Designing a minibinder against a bacterial ACT domain-containing protein

The target is an ACT domain-containing protein from bacteria.

Target sequence: MKLKQIVISIENSPTRLYNVIKAMGDAGINLRALNLVDTGAFGQLRLLVSDTAKARRILMEMSIPAFVNEVVATEIPDEPGSLANVMLPLLKAGIRIEFMYAYIGSSAGSAVMIFCFSDNDRAIEVLKENGIRILDATIFDIRE

Starting binder sequence: MKTEEELLEEILRRLKRMEERYKRRLEKKGVSSEEIERRLKKLREKFRGYVEEFKKFFKEKSQ

Backbone model:
Amino acid sequence: MKLKQIVISIENSPTRLYNVIKAMGDAGINLRALNLVDTGAFGQLRLLVSDTAKARRILMEMSIPAFVNEVVATEIPDEPGSLANVMLPLLKAGIRIEFMYAYIGSSAGSAVMIFCFSDNDRAIEVLKENGIRILDATIFDIRE
Amino acid sequence: MKTEEELLEEILRRLKRMEERYKRRLEKKGVSSEEIERRLKKLREKFRGYVEEFKKFFKEKSQ
Repeated sequence: MKLKQIVISIENSPTRLYNVIKAMGDAGINLRALNLVDTGAFGQLRLLVSDTAKARRILMEMSIPAFVNEVVATEIPDEPGSLANVMLPLLKAGIRIEFMYAYIGSSAGSAVMIFCFSDNDRAIEVLKENGIRILDATIFDIRE
Repeated sequence: MKTEEELLEEILRRLKRMEERYKRRLEKKGVSSEEIERRLKKLREKFRGYVEEFKKFFKEKSQ
């Protein structure tokens, strides 16, 4: 159970980033989660959106370099130490976190974390064995 | 309305400019030529993913 994440590279220009974000909104696409990384020479934006196929079309028509990869969404209790409790079995299994970020709009009692692991399929198995809930696109109301 | 070829050419130009800026930034910081080439190789591998996804998208649309 993996989600599709869109990854784009954009010139370090406030106007370029704004134009991408505005185009998504104009097309009726909600941003479910995002993460922006500055490489110094260009920006890399990671997106979970309400309509992945439509977002892909818009980005391609704007000539924005974009690709889709897979990420894992987990539900984590919003309590002290909860993230460490999730990380420990992954660490014991030798699974690295390549990147992670929080989903915005989770309930007050739970947080949703988006992960990319060194081995996502193995990570899913470890997480399930440890009672950690894995969320799919239907729960996020994402059309892929 | 731009053609598939025109869109791809624009993507390639953008990626090339990003690579050139990255290289210049590393040179200004005094990074060794060997390390620069190592980092550029990794960047180009990532950039190939963008091109492959673009081609995949238009192959799907033409069916």

All structures and binding outcomes here are computed predictions, and experiments might show something different.

1. The first mutant changes binder F to Y at position 57, and is predicted to improve on the starting design. In the second helix, F57 rests against target R56, R57 and M60. Tyrosine lies against target R57, M60 and E61 and hydrogen-bonds to E61, so the likely benefit is a ring that still covers the methionine while offering a hydroxyl to a polar neighbour. The whole binder also shifts, with its Y22 and R25 leaving target A41 and G40, so the gain need not be purely local. This mutant becomes the working design.

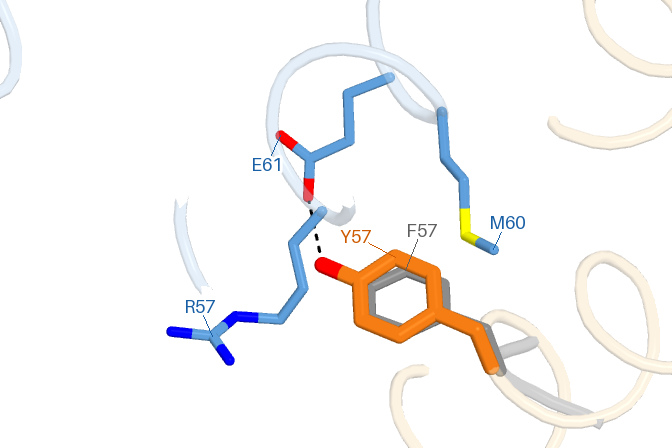
F to Y at position 57 near target R57, M60 and E61, with the old binder laid onto the new pose, the old side chain gray, the new one orange and target residues blue. These views use one predicted model apiece and draw its polar contacts as dashes; a bond that most other predictions lack is treated as absent in the text.

2. Modelling I to L at position 11, M to L at position 18 and R to N at position 21 suggests better binding. All lie in the binder's first helix. L11 keeps the contact with target S63 and adds P65, while L18 stays on target S9 and trades P65 for F42. Where R21 leans on target E11 and F42, N21 keeps F42 and hydrogen-bonds to the backbone of T39 and A41. A short amide suits exposed loop backbone, but no substitution can be credited separately. All three are carried forward.

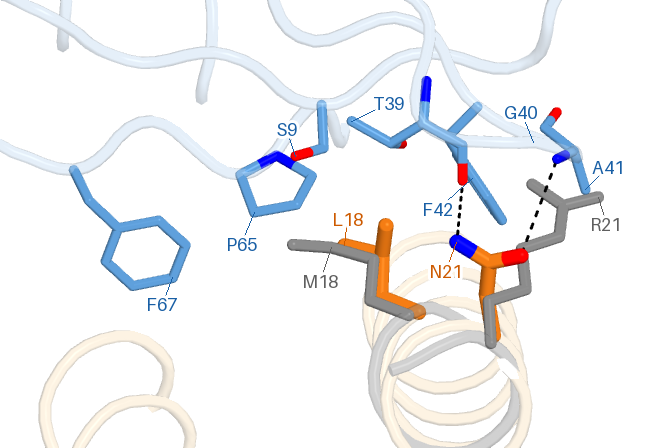
M to L at position 18 and R to N at position 21, with target residues including S9, T39, A41 and F42.

3. With L to K at position 7, the binder is expected to track the working design closely. Near the start of the first helix, L7 touches target E61, and lysine turns that contact into a salt bridge while keeping a backbone hydrogen bond with target S63. However, binder R14 loses its salt bridge to target E11, so gains and losses may cancel. The working design keeps L7.

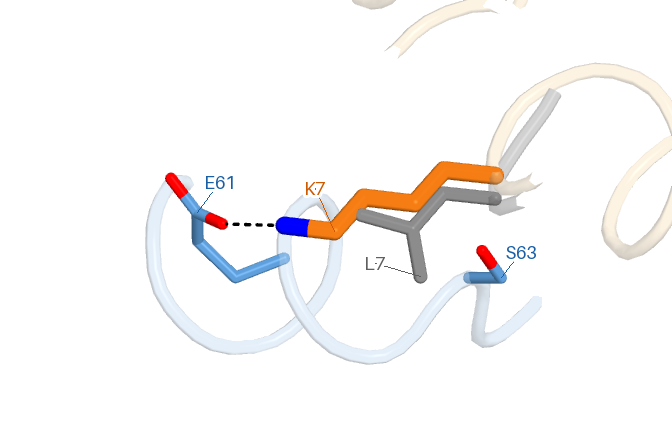
L to K at position 7, beside target E61 and S63.

4. The predicted effect on affinity of F to D at position 54 is strongly detrimental. F54, in the second helix, sits against target M60. Aspartate still reaches that methionine, but a small charged group is plausibly a poor partner for its nonpolar side chain. In the first helix, R17 and N21 also slip off target F42, and R14 loses its pairing with target E11. The mutant is dropped.

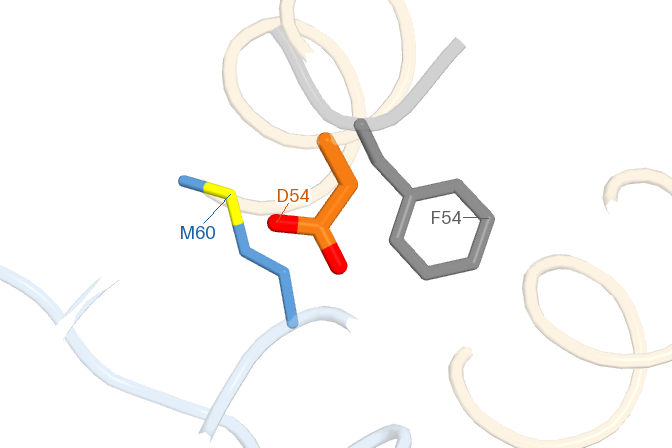
F to D at position 54, beside target M60.

5. Combining E to H at position 10, Y to K at position 50 and F to G at position 54 gives a large predicted regression. In the working design, E10 touches target S63, F54 meets target M60, and Y50 spreads over target M60, P65, A66 and F67. The mutant cannot be placed reliably on the target, so its contacts are unknown. Removing both rings probably strips away useful nonpolar surface, and glycine can weaken a helix, but the effects cannot be separated. None of the substitutions is kept.

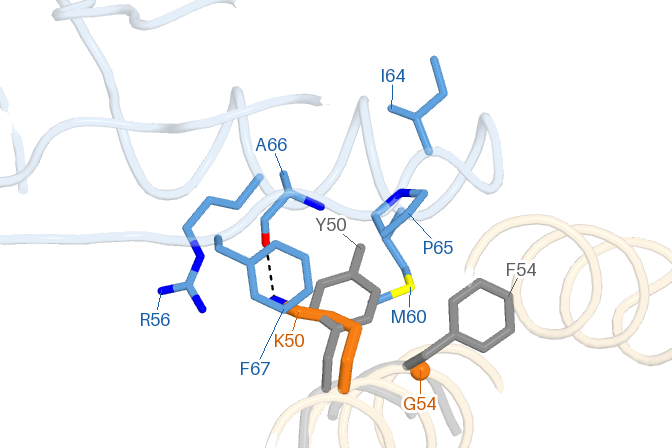
Y to K at position 50 and F to G at position 54, with target R56, M60 and I64 through F67.

6. Modelling Y to L at position 50 suggests essentially unchanged binding. Leucine holds on to target P65 and F67, but gives up the tyrosine's contacts with target M60 and A66 and its hydrogen bond to the I64 backbone. That bond therefore looks dispensable, and a moderately sized hydrophobic side chain may be enough at this point in the second helix. Y50 stays.

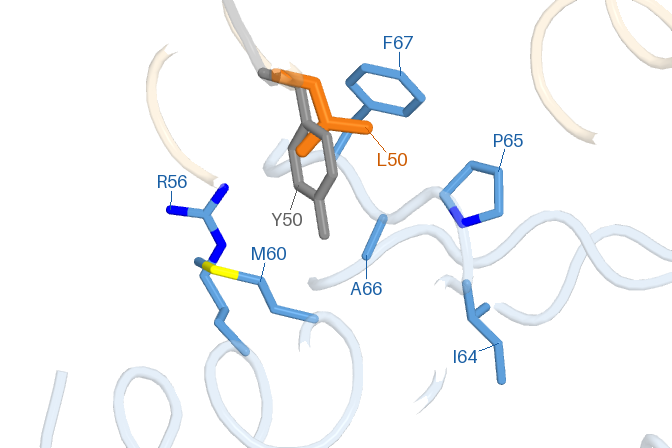
Y to L at position 50, with target R56, M60 and I64 through F67.

7. With F to I at position 54, the binder is expected to fall far short of the working design. Isoleucine is nonpolar and, like phenylalanine, touches target M60. Around it, binder Y50 leaves M60 and gains a hydrogen bond to the target A66 backbone, while binder R14 loses its salt bridge to target E11. Hydrophobicity alone seems insufficient here, and the branched shape may disturb nearby packing, though the contacts do not account for so large a loss. F54 is retained.

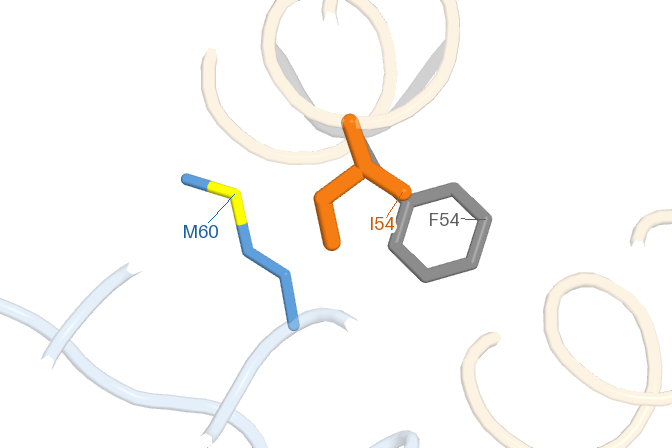
F to I at position 54, beside target M60.

8. The computed effect of L to M at position 11, Y to W at position 50 and K to Y at position 61 is detrimental. Binder M11 meets target S63 and P65 just as leucine does. The bulkier W50 keeps target P65 but otherwise moves over to S9 and F42. Binder Y61 replaces a salt bridge to target E61 with a hydrogen bond and leans on target R57 and M60. The binder shifts, and its R14 loses hydrogen bonds to the backbone of target M62 and S63. That rearrangement may cost more than the new packing returns. The working design is unchanged.

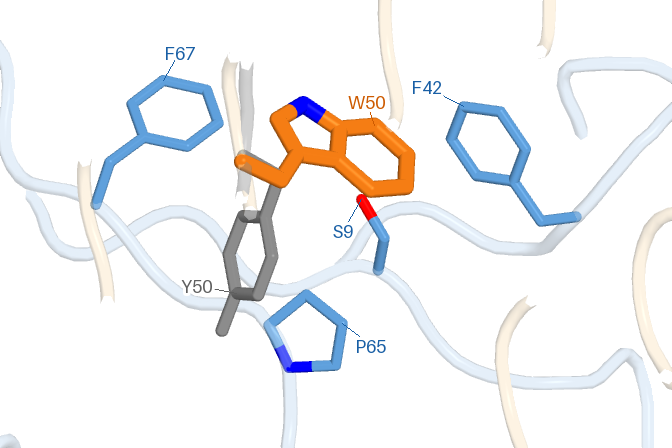
Y to W at position 50, with the old binder laid onto the new pose and target S9, F42, P65 and F67 drawn.

9. Changing R to Y at position 14, E to M at position 53 and F to R at position 54 brings a large predicted setback. Although close to the like charge of target R16, binder R14 pairs with target E11 and bonds to the backbone of M62 and S63. Tyrosine instead bonds to the target E11 backbone and lies against E11, R16 and P65. Binder M53 exchanges a salt bridge with target R56 for contact with M60, while R54 leaves that methionine to bond with target S63. Lost charge pairing and the missing ring at 54 could both contribute. All three are discarded.

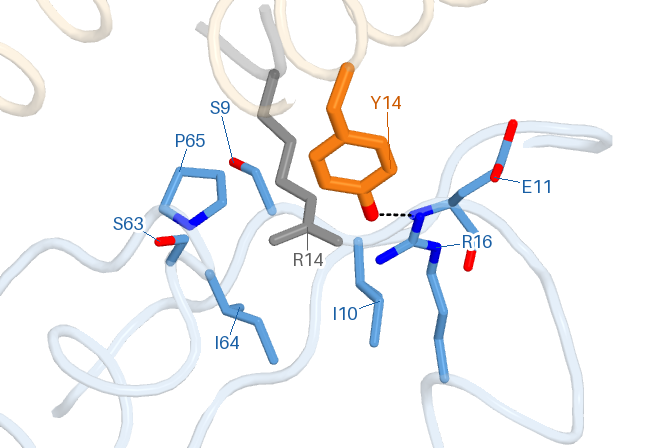
R to Y at position 14, with target residues including E11, R16, S63 and P65.

10. Modelling L to K at position 7, L to H at position 15 and S to A at position 62 points to better binding. K7 again forms a salt bridge with target E61. In the first helix, L15 rests on target P65, whereas H15 only grazes P65 and F67. Position 62, near the binder's end, makes no lasting contact in either form. Elsewhere, binder L11 picks up target I64, and binder L43 takes over target F67 from Y50. Since K7 alone is neutral in mutant 3, the gain apparently needs at least one of the other substitutions, but the contacts do not say which. All three join the working design.

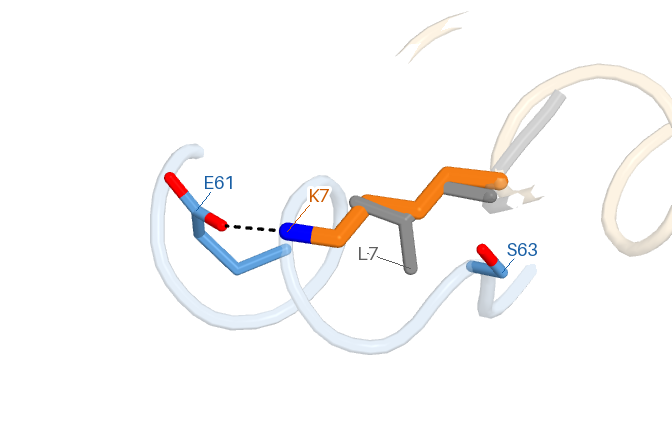
L to K at position 7, with target E61 and S63.

11. With E to H at position 53, F to D at position 58 and K to S at position 61, the binder is expected to underperform the working design badly. Along the second helix, E53 pairs with target R56, F58 covers target M60 and E61, and K61 pairs with target E61. No trustworthy bound arrangement emerges for the mutant. A reasonable inference is that it forfeits those salt bridges while putting a negative charge near a methionine and a glutamate. It is set aside.

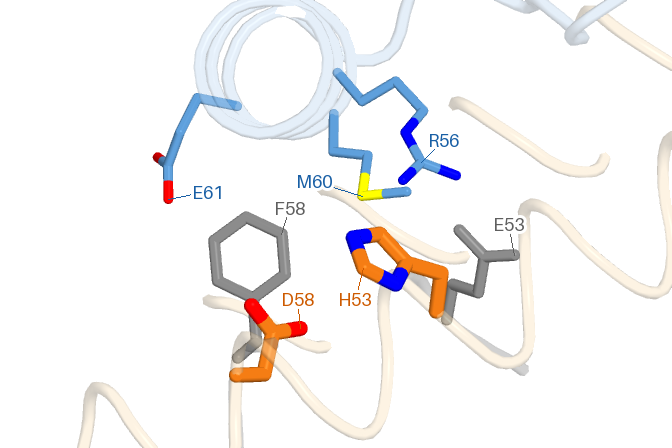
E to H at position 53 and F to D at position 58, with target R56, M60 and E61.

12. The predicted effect on affinity of N to T at position 21, R to M at position 25 and E to L at position 53 is unfavorable. T21 keeps the asparagine's contact with target F42 and adds A41. M25 still touches target T39, but lacks the arginine's hydrogen bond to its backbone. L53 merely brushes target R56 and M60, in place of a salt bridge to R56. Polar interactions seem to be traded for little extra packing, and the mutant is not kept.

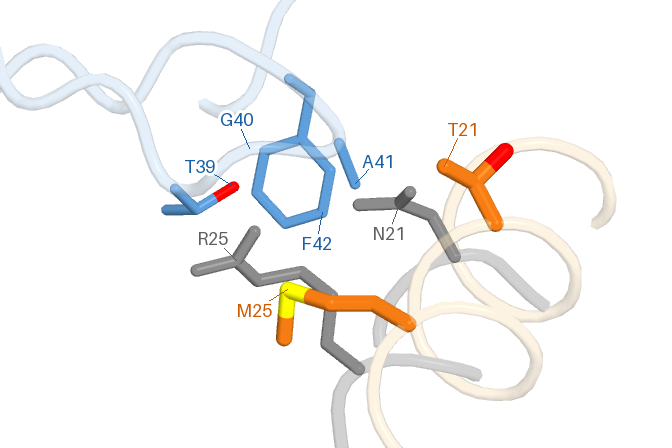
N to T at position 21 and R to M at position 25, beside target T39 through F42.

13. Changing F to Q at position 47 is a predicted improvement on the working design. F47, in the second helix, touches target F67, whereas glutamine has no persistent partner on the target. In the first helix, K7, R14 and H15 gain packing against target E61, E11 and P65 respectively, while L11 loses target I64. Removing the bulky ring may let that helix settle more favorably, although this explanation is indirect. Q47 is carried forward.

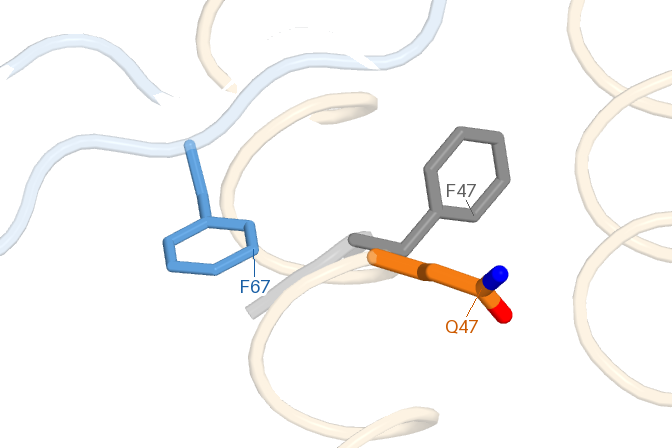
F to Q at position 47, with target F67.

14. Modelling L to V at position 11, Y to W at position 50 and E to R at position 53 suggests much poorer binding. Beforehand, L11 rests on target S63 and P65, Y50 covers target M60, P65 and A66, and E53 pairs with target R56. The mutant's placement is too uncertain to read contacts from. Arginine could repel target R56, tryptophan could crowd the loop, and valine has less reach than leucine, but none is tested alone. The working design stands.

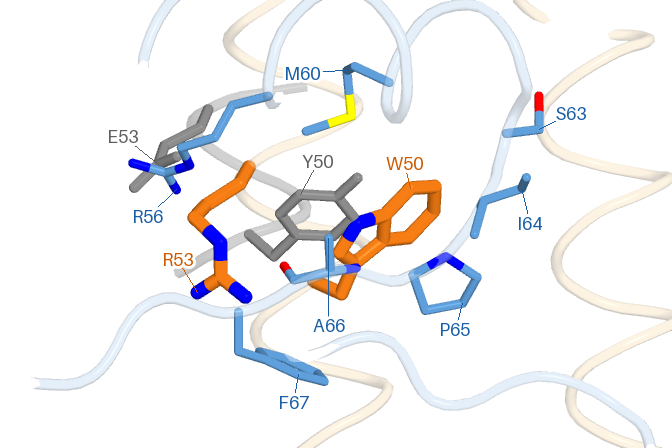
Y to W at position 50 and E to R at position 53, with target R56, M60 and S63 through F67.

15. With F to V at position 54, the binder is expected to perform about as well as the working design. Valine keeps the contact with target M60, although binder F58 leaves M60 and binder R14 lets go of target E11. The contacts do not explain why valine is tolerated when the similar isoleucine of mutant 7 is not. The surrounding binder sequence now differs, which may matter, and in any case a ring at 54 does not appear to be essential. With no predicted gain, F54 stays.

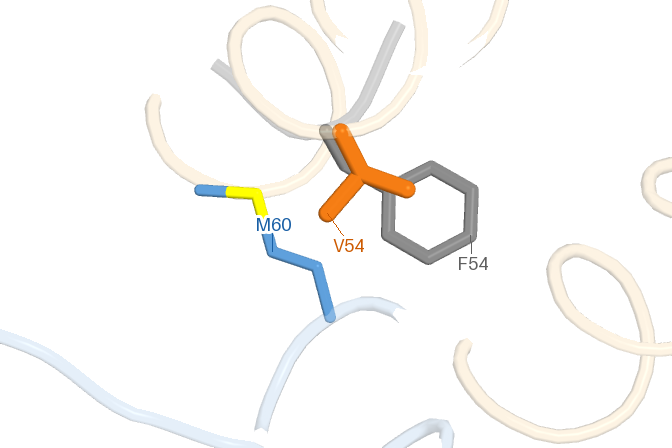
F to V at position 54, beside target M60.

16. For R to A at position 17, no appreciable effect on affinity is expected. R17, in the first helix, forms a salt bridge with target E11 and touches target F42, and alanine keeps only the latter contact. Binder R14 also pairs with E11, which may make the lost bridge redundant. R17 is retained.

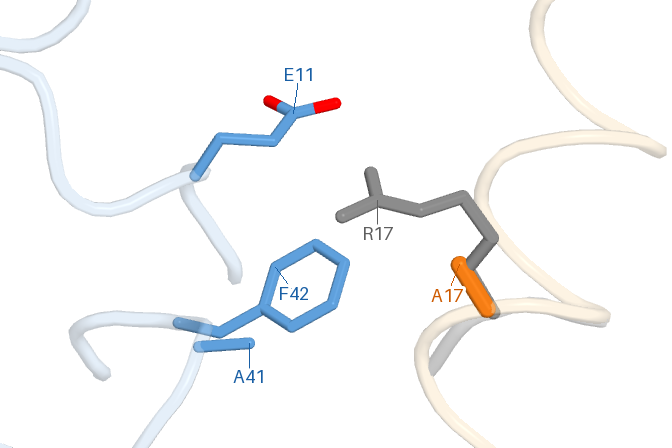
R to A at position 17, with target E11, A41 and F42.

The best design overall is mutant 13, which is predicted to bind far better than the starting design. It carries the new residues K7, L11, H15, L18, N21, Q47, Y57 and A62.

Final binder sequence: MKTEEEKLEELLRRHKRLEENYKRRLEKKGVSSEEIERRLKKLREKQRGYVEEFKKYFKEKAQ

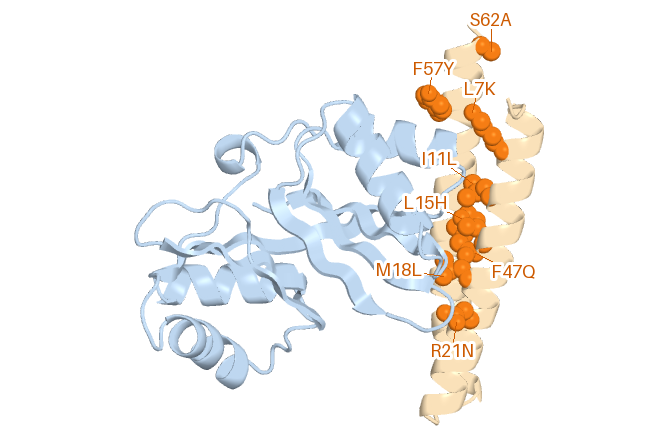
The whole final complex, with the target pale blue, the binder pale orange and side chains that differ from the start as orange spheres.

The predictions favor a binder whose second helix covers target M60 and the loop around P65 with nonpolar side chains, flanked by complementary charges. Binder positions 50, 54, 57 and 58 supply that cover. Tyrosine or leucine serves at 50, phenylalanine is the dependable choice at 54 although valine is tolerated in the final design, and tyrosine, which can bond to target E61, is preferred to phenylalanine at 57. Binder E53 and K61 match target R56 and E61, though they and F58 are only ever replaced alongside other residues. At 47, glutamine is favored over phenylalanine despite making less contact.

In the first helix, the favored design places leucines at 11 and 18 against target P65 and its surroundings, arginine at 14 against target E11 and the M62 and S63 backbone, and a short amide at 21 against the backbone of target T39 and A41. These preferences come from combined substitutions, while single ones suggest that salt bridges from 7 and 17 add little by themselves. The predictions argue against aspartate or isoleucine at 54 and, less directly, against combinations that put tryptophan at 50, remove the acid at 53 or replace the second helix's rings with charged residues or glycine.